# Nanobody substitutions at an acylphosphatase interface

Target, an acylphosphatase from the DPANN group (possibly a single domain): MRRVKVIIYGDVQGKYFRAGIKEKALFLDLNGYVKNNDDGSVTAILEGDDADIEEMIEFCKEGVRGASVDDVEVIEQDFKEEFDDFEIRY

Starting binder, a 118-residue nanobody: QVKLEESGGGLVQAGGSLRLSCAASGSTSLLFDMGWFRQAPGKEREFVADILMITGVKYYADSVKGRFTIYRDNYKNTVYLQMNSLKPEDTAVYYCNAVTHIFFKQYWGQGTQVTVSS

Predicted complex (target, then binder):
């Protein structure tokens, strides 16, 4: 079990992008949340298995329909078992 | 592998309705989304509607909002496009599209013609 903070830069605050991250997180059985940041980037907090988190990171780098991802920053955090679902936060 | 089969196209008068169907078969549990694009002669293929397969979140092109509805049959891996208030400018070949969670691979149907006469 692992926890990461992912910061996604680019044209990424469209309605579809966070919904796509939630869709993928539910597929991978990852917990956490995704939100838009004031600076135009998107933050996702992910808790789950290492392999599933790596797959989510690759998904974020590819982007979803209608988004253009410039860069993805991954910050390791101590696993807290803080979440039991995955939600879009506003 | 995923296969997509469209049906339900045809000729209809302006103001009329049609329902398109897209049946997915094969490794359908791996699908991220299913949706519809269309292409009129001499134009580029354009997005029409999309539905996410787990959450059911739906998206529409502005040109079809309020007239078209996408929805899914949970038991048959079939996605439908209900098209109401059809206009001549909706005339196109409509393509079903699906994207997988793994490797983001896309699959396309062969298309179904929709013709809206004035």

The site comprised helical target residues, including Y16, A19, G20, E23, K24, F27, E55 and F59, and the loop carrying target R65. All structures and binding effects came from prediction, not experiment. Substitutions were made in the binder, each time on the best design so far, and numbering is sequential along each chain rather than by an antibody scheme.

## The CDRs against the target helices

Design 1 changed F to N at position 32 and L to V at position 52. Binder F32 had packed against target G20, E23 and F59, and L52 against target A19 and E23. Predicted binding fell sharply, and no reliable pose emerged. Both replacements were smaller, which may have left the helical surface poorly covered.

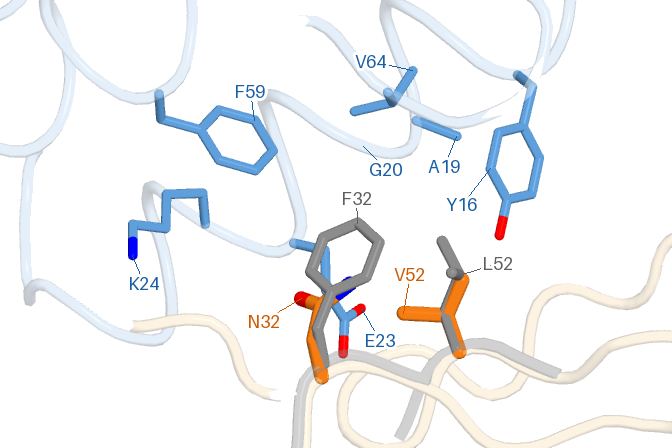
F to N at 32 and L to V at 52, overlaid on the earlier pose near target A19, G20, E23 and F59, with old side chains gray, new ones orange and target residues blue. Here and below, any dashes link polar atoms that lie close in one sampled model; the text follows the consensus of the predictions, so the two can differ.

Design 2 changed D to L at position 50, M to R at 53, I to L at 54 and F to Q at 104. Binder D50 had grazed target R65, and F104 had contacted target F59 and V64. The backbones of M53 and I54 had hydrogen-bonded to target E23, with I54 also resting on target L26 and F27. The result was a much poorer predicted binder. Its placement was uncertain, so no single substitution could be blamed.

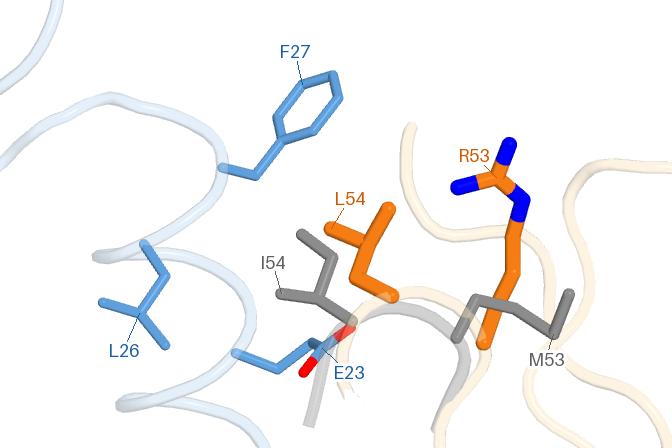
I to L at 54 and M to R at 53, near target E23, L26 and F27.

Design 3 changed S to E at position 29, F to R at 32, Y to N at 59 and H to D at 101. Besides the F32 contacts, binder S29 had brushed target F27, Y59 had lain against target K15 and Y16, and H101 against target E23, K24 and F27. This was probably a far worse binder, and the model could not dock it convincingly. Replacing rings with charged or polar groups plausibly cost packing.

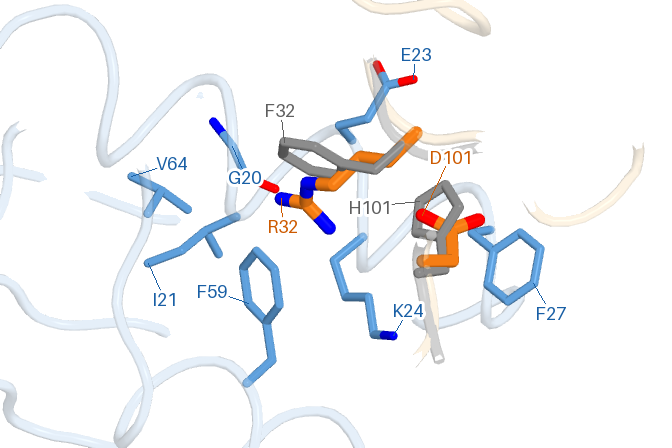
F to R at 32 and H to D at 101, overlaid on the earlier pose near target E23, K24, F27 and F59.

## CDR3 and the aromatic contacts

Design 4 changed L to F at position 52 and I to H at 102. Binder L52 had covered target A19 and E23, while I102 had only skimmed target K24 and E55. Binding was predicted to be tighter, and both substitutions were kept. F52 additionally reached target G20, H102 packed on target F27 and hydrogen-bonded to target E55, and binder F104 gained target E62. A broad ring suits the flat patch formed by alanine and glycine, and histidine offers both packing and hydrogen bonding, although their contributions were not separated.

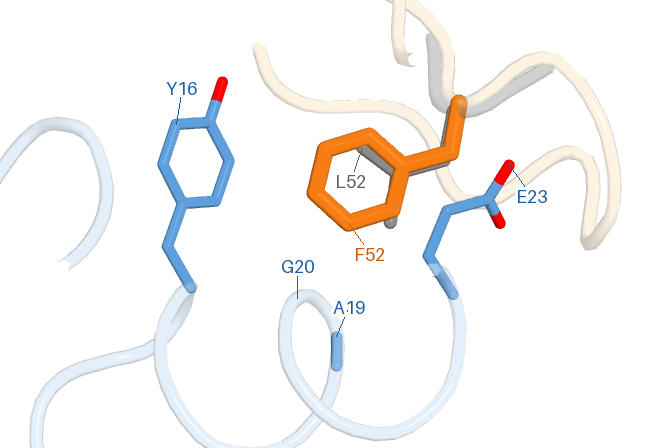
L to F at 52, near target Y16, A19, G20 and E23.

Design 5 changed H to F at position 101, where the histidine had packed on target E23, K24 and F27 and made a backbone hydrogen bond to K24. Predicted binding was reduced. F101 retained these contacts, but a salt bridge between binder D50 and target R65 disappeared. The local contacts did not explain the decline, though a polar ring may better suit the charged neighbours.

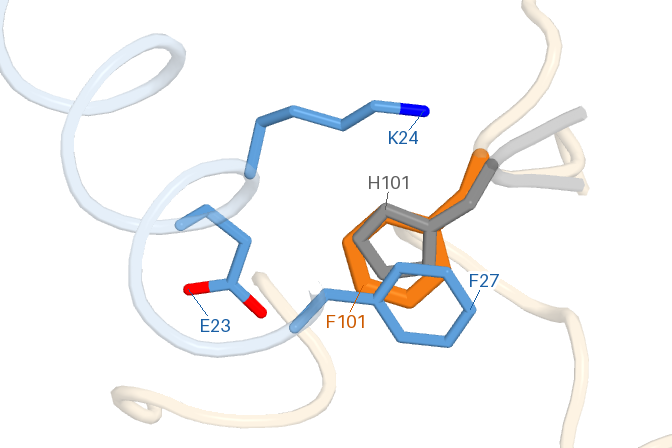
H to F at 101, near target E23, K24 and F27.

Design 6 changed F to Y at positions 32 and 104, F to I at 52 and Y to R at 59. Binder F32 and F52 had shared target G20 and E23, Y59 had touched target Y16, and F104 target F59 and E62. The model rated this a much weaker binder and found no dependable pose. The added hydroxyls may have fitted badly, but the rings lost at 52 and 59 could equally have been responsible.

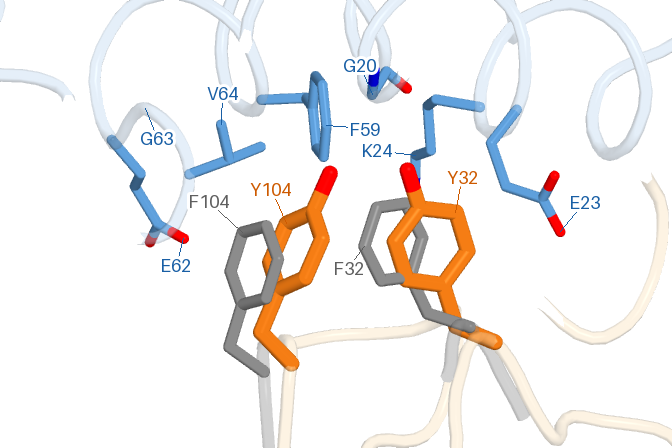
F to Y at 32 and 104, overlaid on the earlier pose near target G20, E23, F59 and E62.

Design 7 changed F to M at position 104 alone, removing the ring that had met target F59 and E62. This was probably a better binder, and it became the best design so far. M104 packed only on target F59, and binder H102 lost its hydrogen bond to target E55, but binder F37 and N97 engaged target R65. A flexible nonpolar side chain may have let the binder settle more favorably.

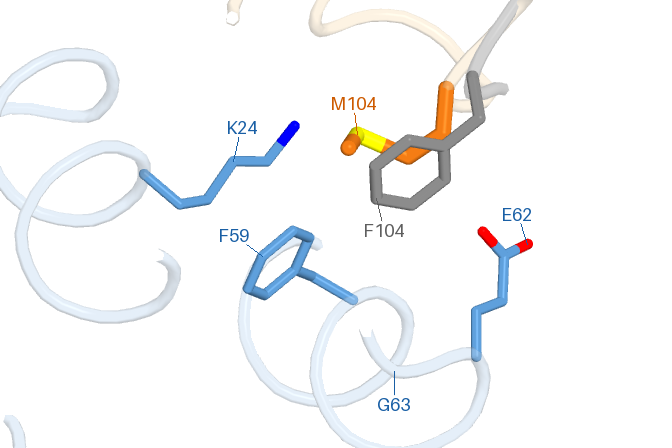
F to M at 104, near target K24, F59, E62 and G63.

## CDR1 and the interface margins

Design 8 changed F to E at position 32 and Y to Q at 59. Binder F32 had sat against target G20, E23 and F59, while Y59 had packed on target K15 and Y16 and hydrogen-bonded to their backbone. Binding was expected to be far looser, with no trustworthy pose. Both rings were gone, and the new carboxylate could have been repelled by target E23.

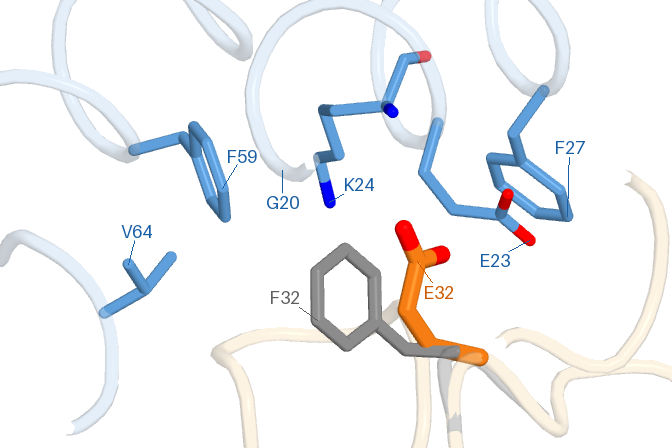
F to E at 32, overlaid on the earlier pose near target G20, E23, K24 and F59.

Design 9 changed F to N at position 103, which had made no lasting target contact. Predicted binding was essentially unchanged, and the substitution was not adopted. N103 also stayed clear of the target, which probably explained the tolerance, although contacts with target K15, Y16 and R65 were lost elsewhere.

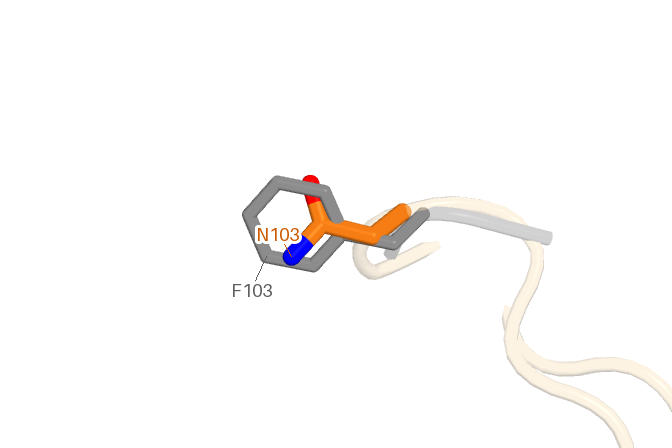
F to N at 103, with no target residue close enough to be drawn.

Design 10 changed F to L at position 32 and Q to N at 106. Binder F32 had spanned target G20, E23 and F59, and Q106 had lightly touched target R65. The pair gave a poorer predicted binder. L32 reached only target E23, and N106 had no stable contact. Leucine may have been too small for this space, and gains elsewhere at target A19 and E55 apparently did not compensate.

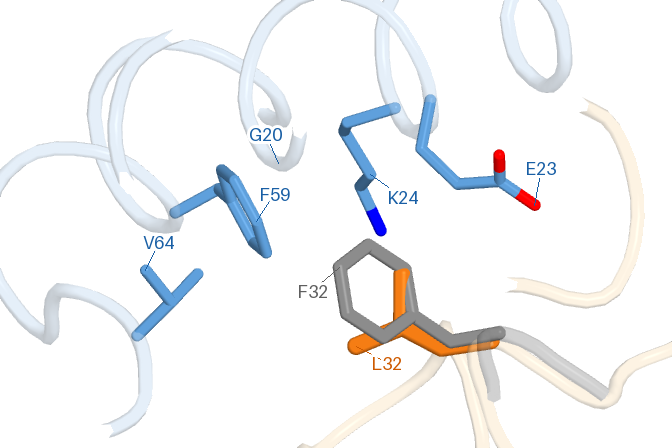
F to L at 32, near target G20, E23, K24 and F59.

Design 11 changed K to T at position 58, a residue without persistent target contacts. The change was computed to be roughly neutral and was not retained. T58 likewise stayed off the target, suggesting little dependence on this side chain.

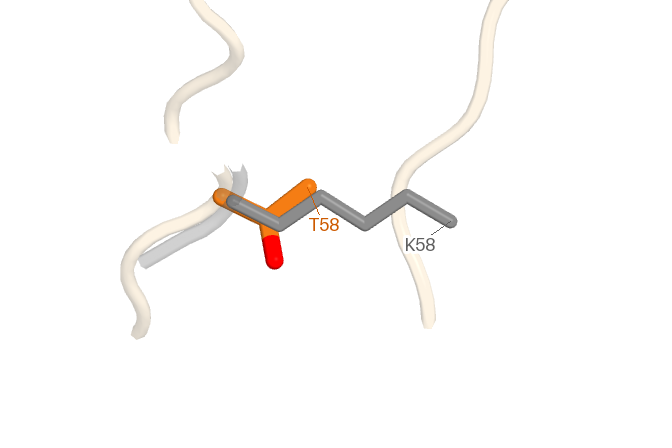
K to T at 58, with no target residue near enough to be shown.

Design 12 changed L to I at position 31, D to H at 33, K to T at 58 and F to N at 103. Only binder D33 had steadily engaged the target, hydrogen-bonding to Y16 and forming a salt bridge with R65. Predicted binding tightened, and all four substitutions were carried forward.

Of the new residues, only T58 even grazed the target, at Y16. Binder F32 traded target G20 for K24, V57 gained target A19, and Y59 traded target K15 for R65, while N97 lost its bond to R65. Since the changes at 58 and 103 had been neutral alone, those at 31 or 33 may have acted indirectly, but neither was isolated.

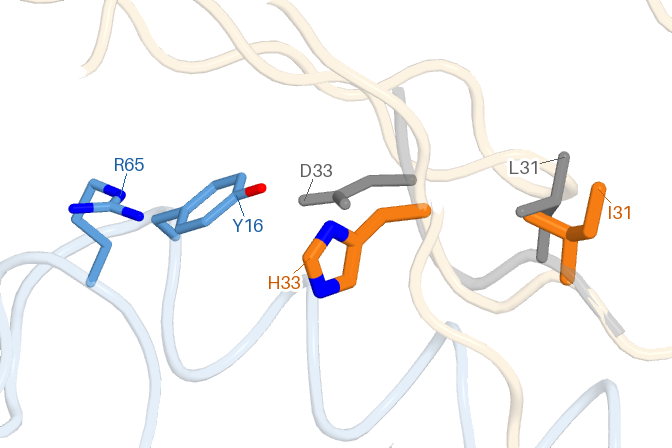
D to H at 33 and L to I at 31, with target Y16 and R65.

Design 13 changed F to V at position 32 and H to F at 102. Binder F32 had packed on target E23, K24 and F59, and H102 on target F27 and E55, bonding to E55 through both backbone and side chain. Predicted binding dropped steeply. V32 scarcely reached target E23, and F102 kept the packing and backbone bond but lacked the side-chain bond. Either loss could have contributed.

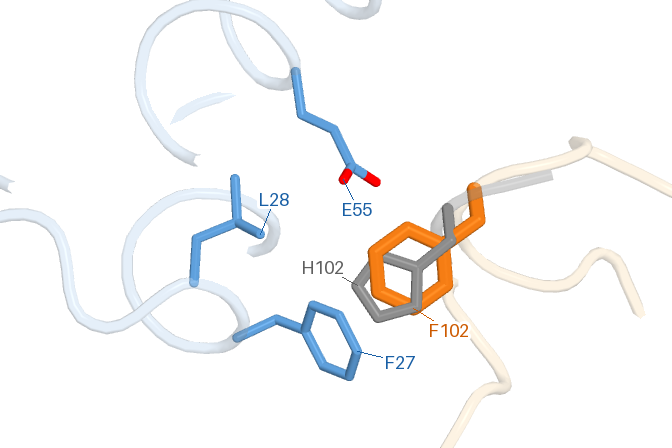
H to F at 102, near target F27, L28 and E55.

## CDR2 beside target Y16

Design 14 changed D to F at position 50, where the aspartate had hydrogen-bonded to target Y16. The model judged this a poorer binder. F50 packed on Y16 instead, while binder F52, V57 and Y59 lost contact with target Y16, A19 and R65, respectively. The ring probably could not replace the polar interaction, and may have displaced its neighbours.

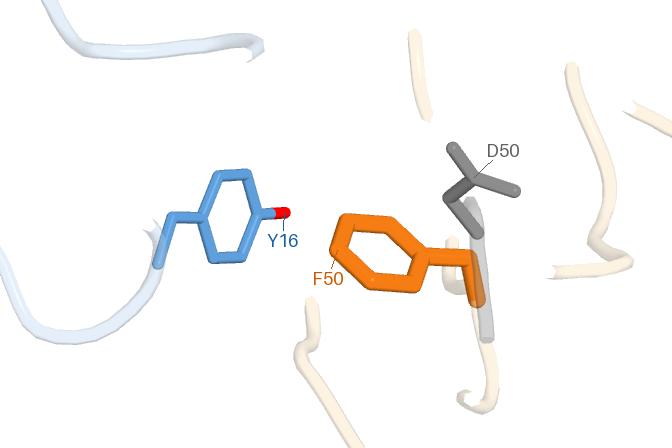
D to F at 50, beside target Y16.

Design 15 changed D to M at position 50, again replacing the hydrogen-bond partner of target Y16. This was probably a worse binder. M50 formed no lasting contact, and binder V57 and Y59 again lost target A19 and R65. Similar declines with rigid and flexible nonpolar residues suggested that the carboxylate itself mattered.

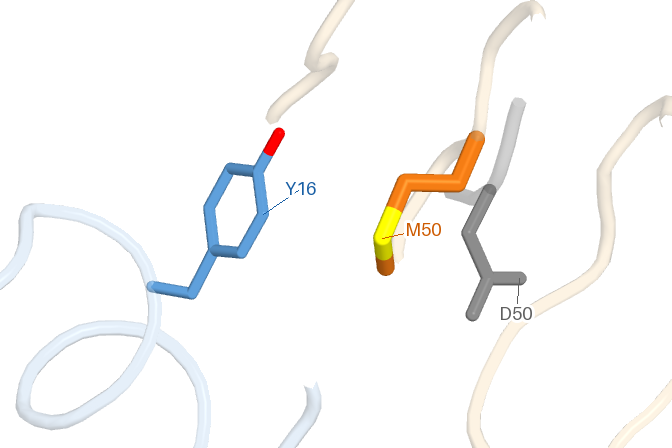
D to M at 50, beside target Y16.

Design 16 changed D to M at position 50, F to K at 52, Y to M at 59 and M to R at 104. Binder D50, F52 and Y59 had all contacted target Y16, with F52 also covering target A19, G20 and E23 and Y59 reaching target R65. M104 had lightly touched target K24, F59 and E62. Binding was predicted to be much looser, and the pose was unresolved. The unfavorable methionine at 50 was probably compounded by lost rings and added charges.

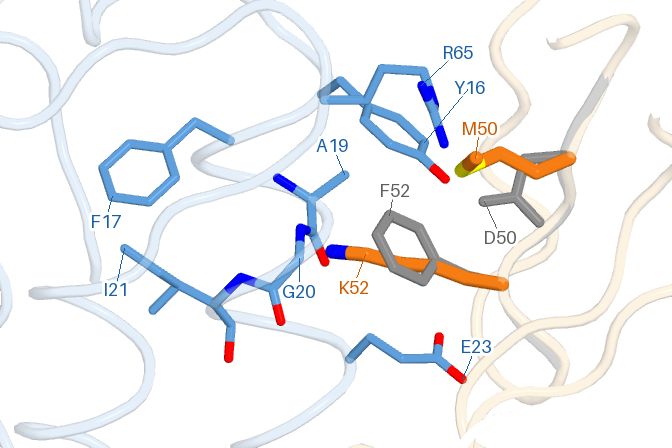
F to K at 52 and D to M at 50, overlaid on the earlier pose near target Y16, A19, G20, E23 and R65.

## The resulting interface

Design 12 was the best overall, with a confidently modelled interface and far better predicted binding than the start. It carried I31, H33, F52, T58, H102, N103 and M104.

Its sequence: QVKLEESGGGLVQAGGSLRLSCAASGSTSLIFHMGWFRQAPGKEREFVADIFMITGVTYYADSVKGRFTIYRDNYKNTVYLQMNSLKPEDTAVYYCNAVTHHNMKQYWGQGTQVTVSS

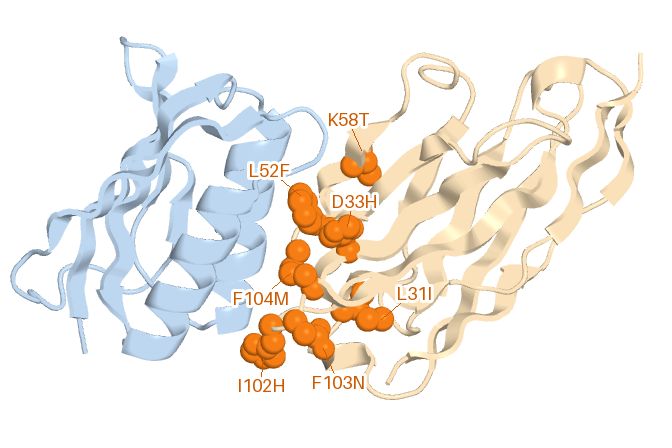
The whole final complex, with the target pale blue, the binder pale orange and side chains that differ from the start as orange spheres.

The predictions favored aromatic coverage of the target helices: binder F32 against target E23, K24 and F59, F52 over target Y16, A19, G20 and E23, and Y59 against target Y16 and R65. Every design replacing F32 or Y59, or putting a non-aromatic residue in place of F52, fared worse, although each also carried other substitutions. Binder residues 53 to 55 held target E23 through backbone hydrogen bonds, while L30 and I54 packed on target F27, and framework F37 and F47 on target R65.

Around this packing, the predictions favored polar partners: binder D50 for target Y16, H101 for target K24 and, less certainly, H102 for target E55. Methionine was preferred to phenylalanine at binder position 104, and positions 58 and 103 tolerated change. The substitutions to avoid, on these predictions, were nonpolar residues at 50, phenylalanine at 101, and smaller or charged replacements for the central aromatic rings.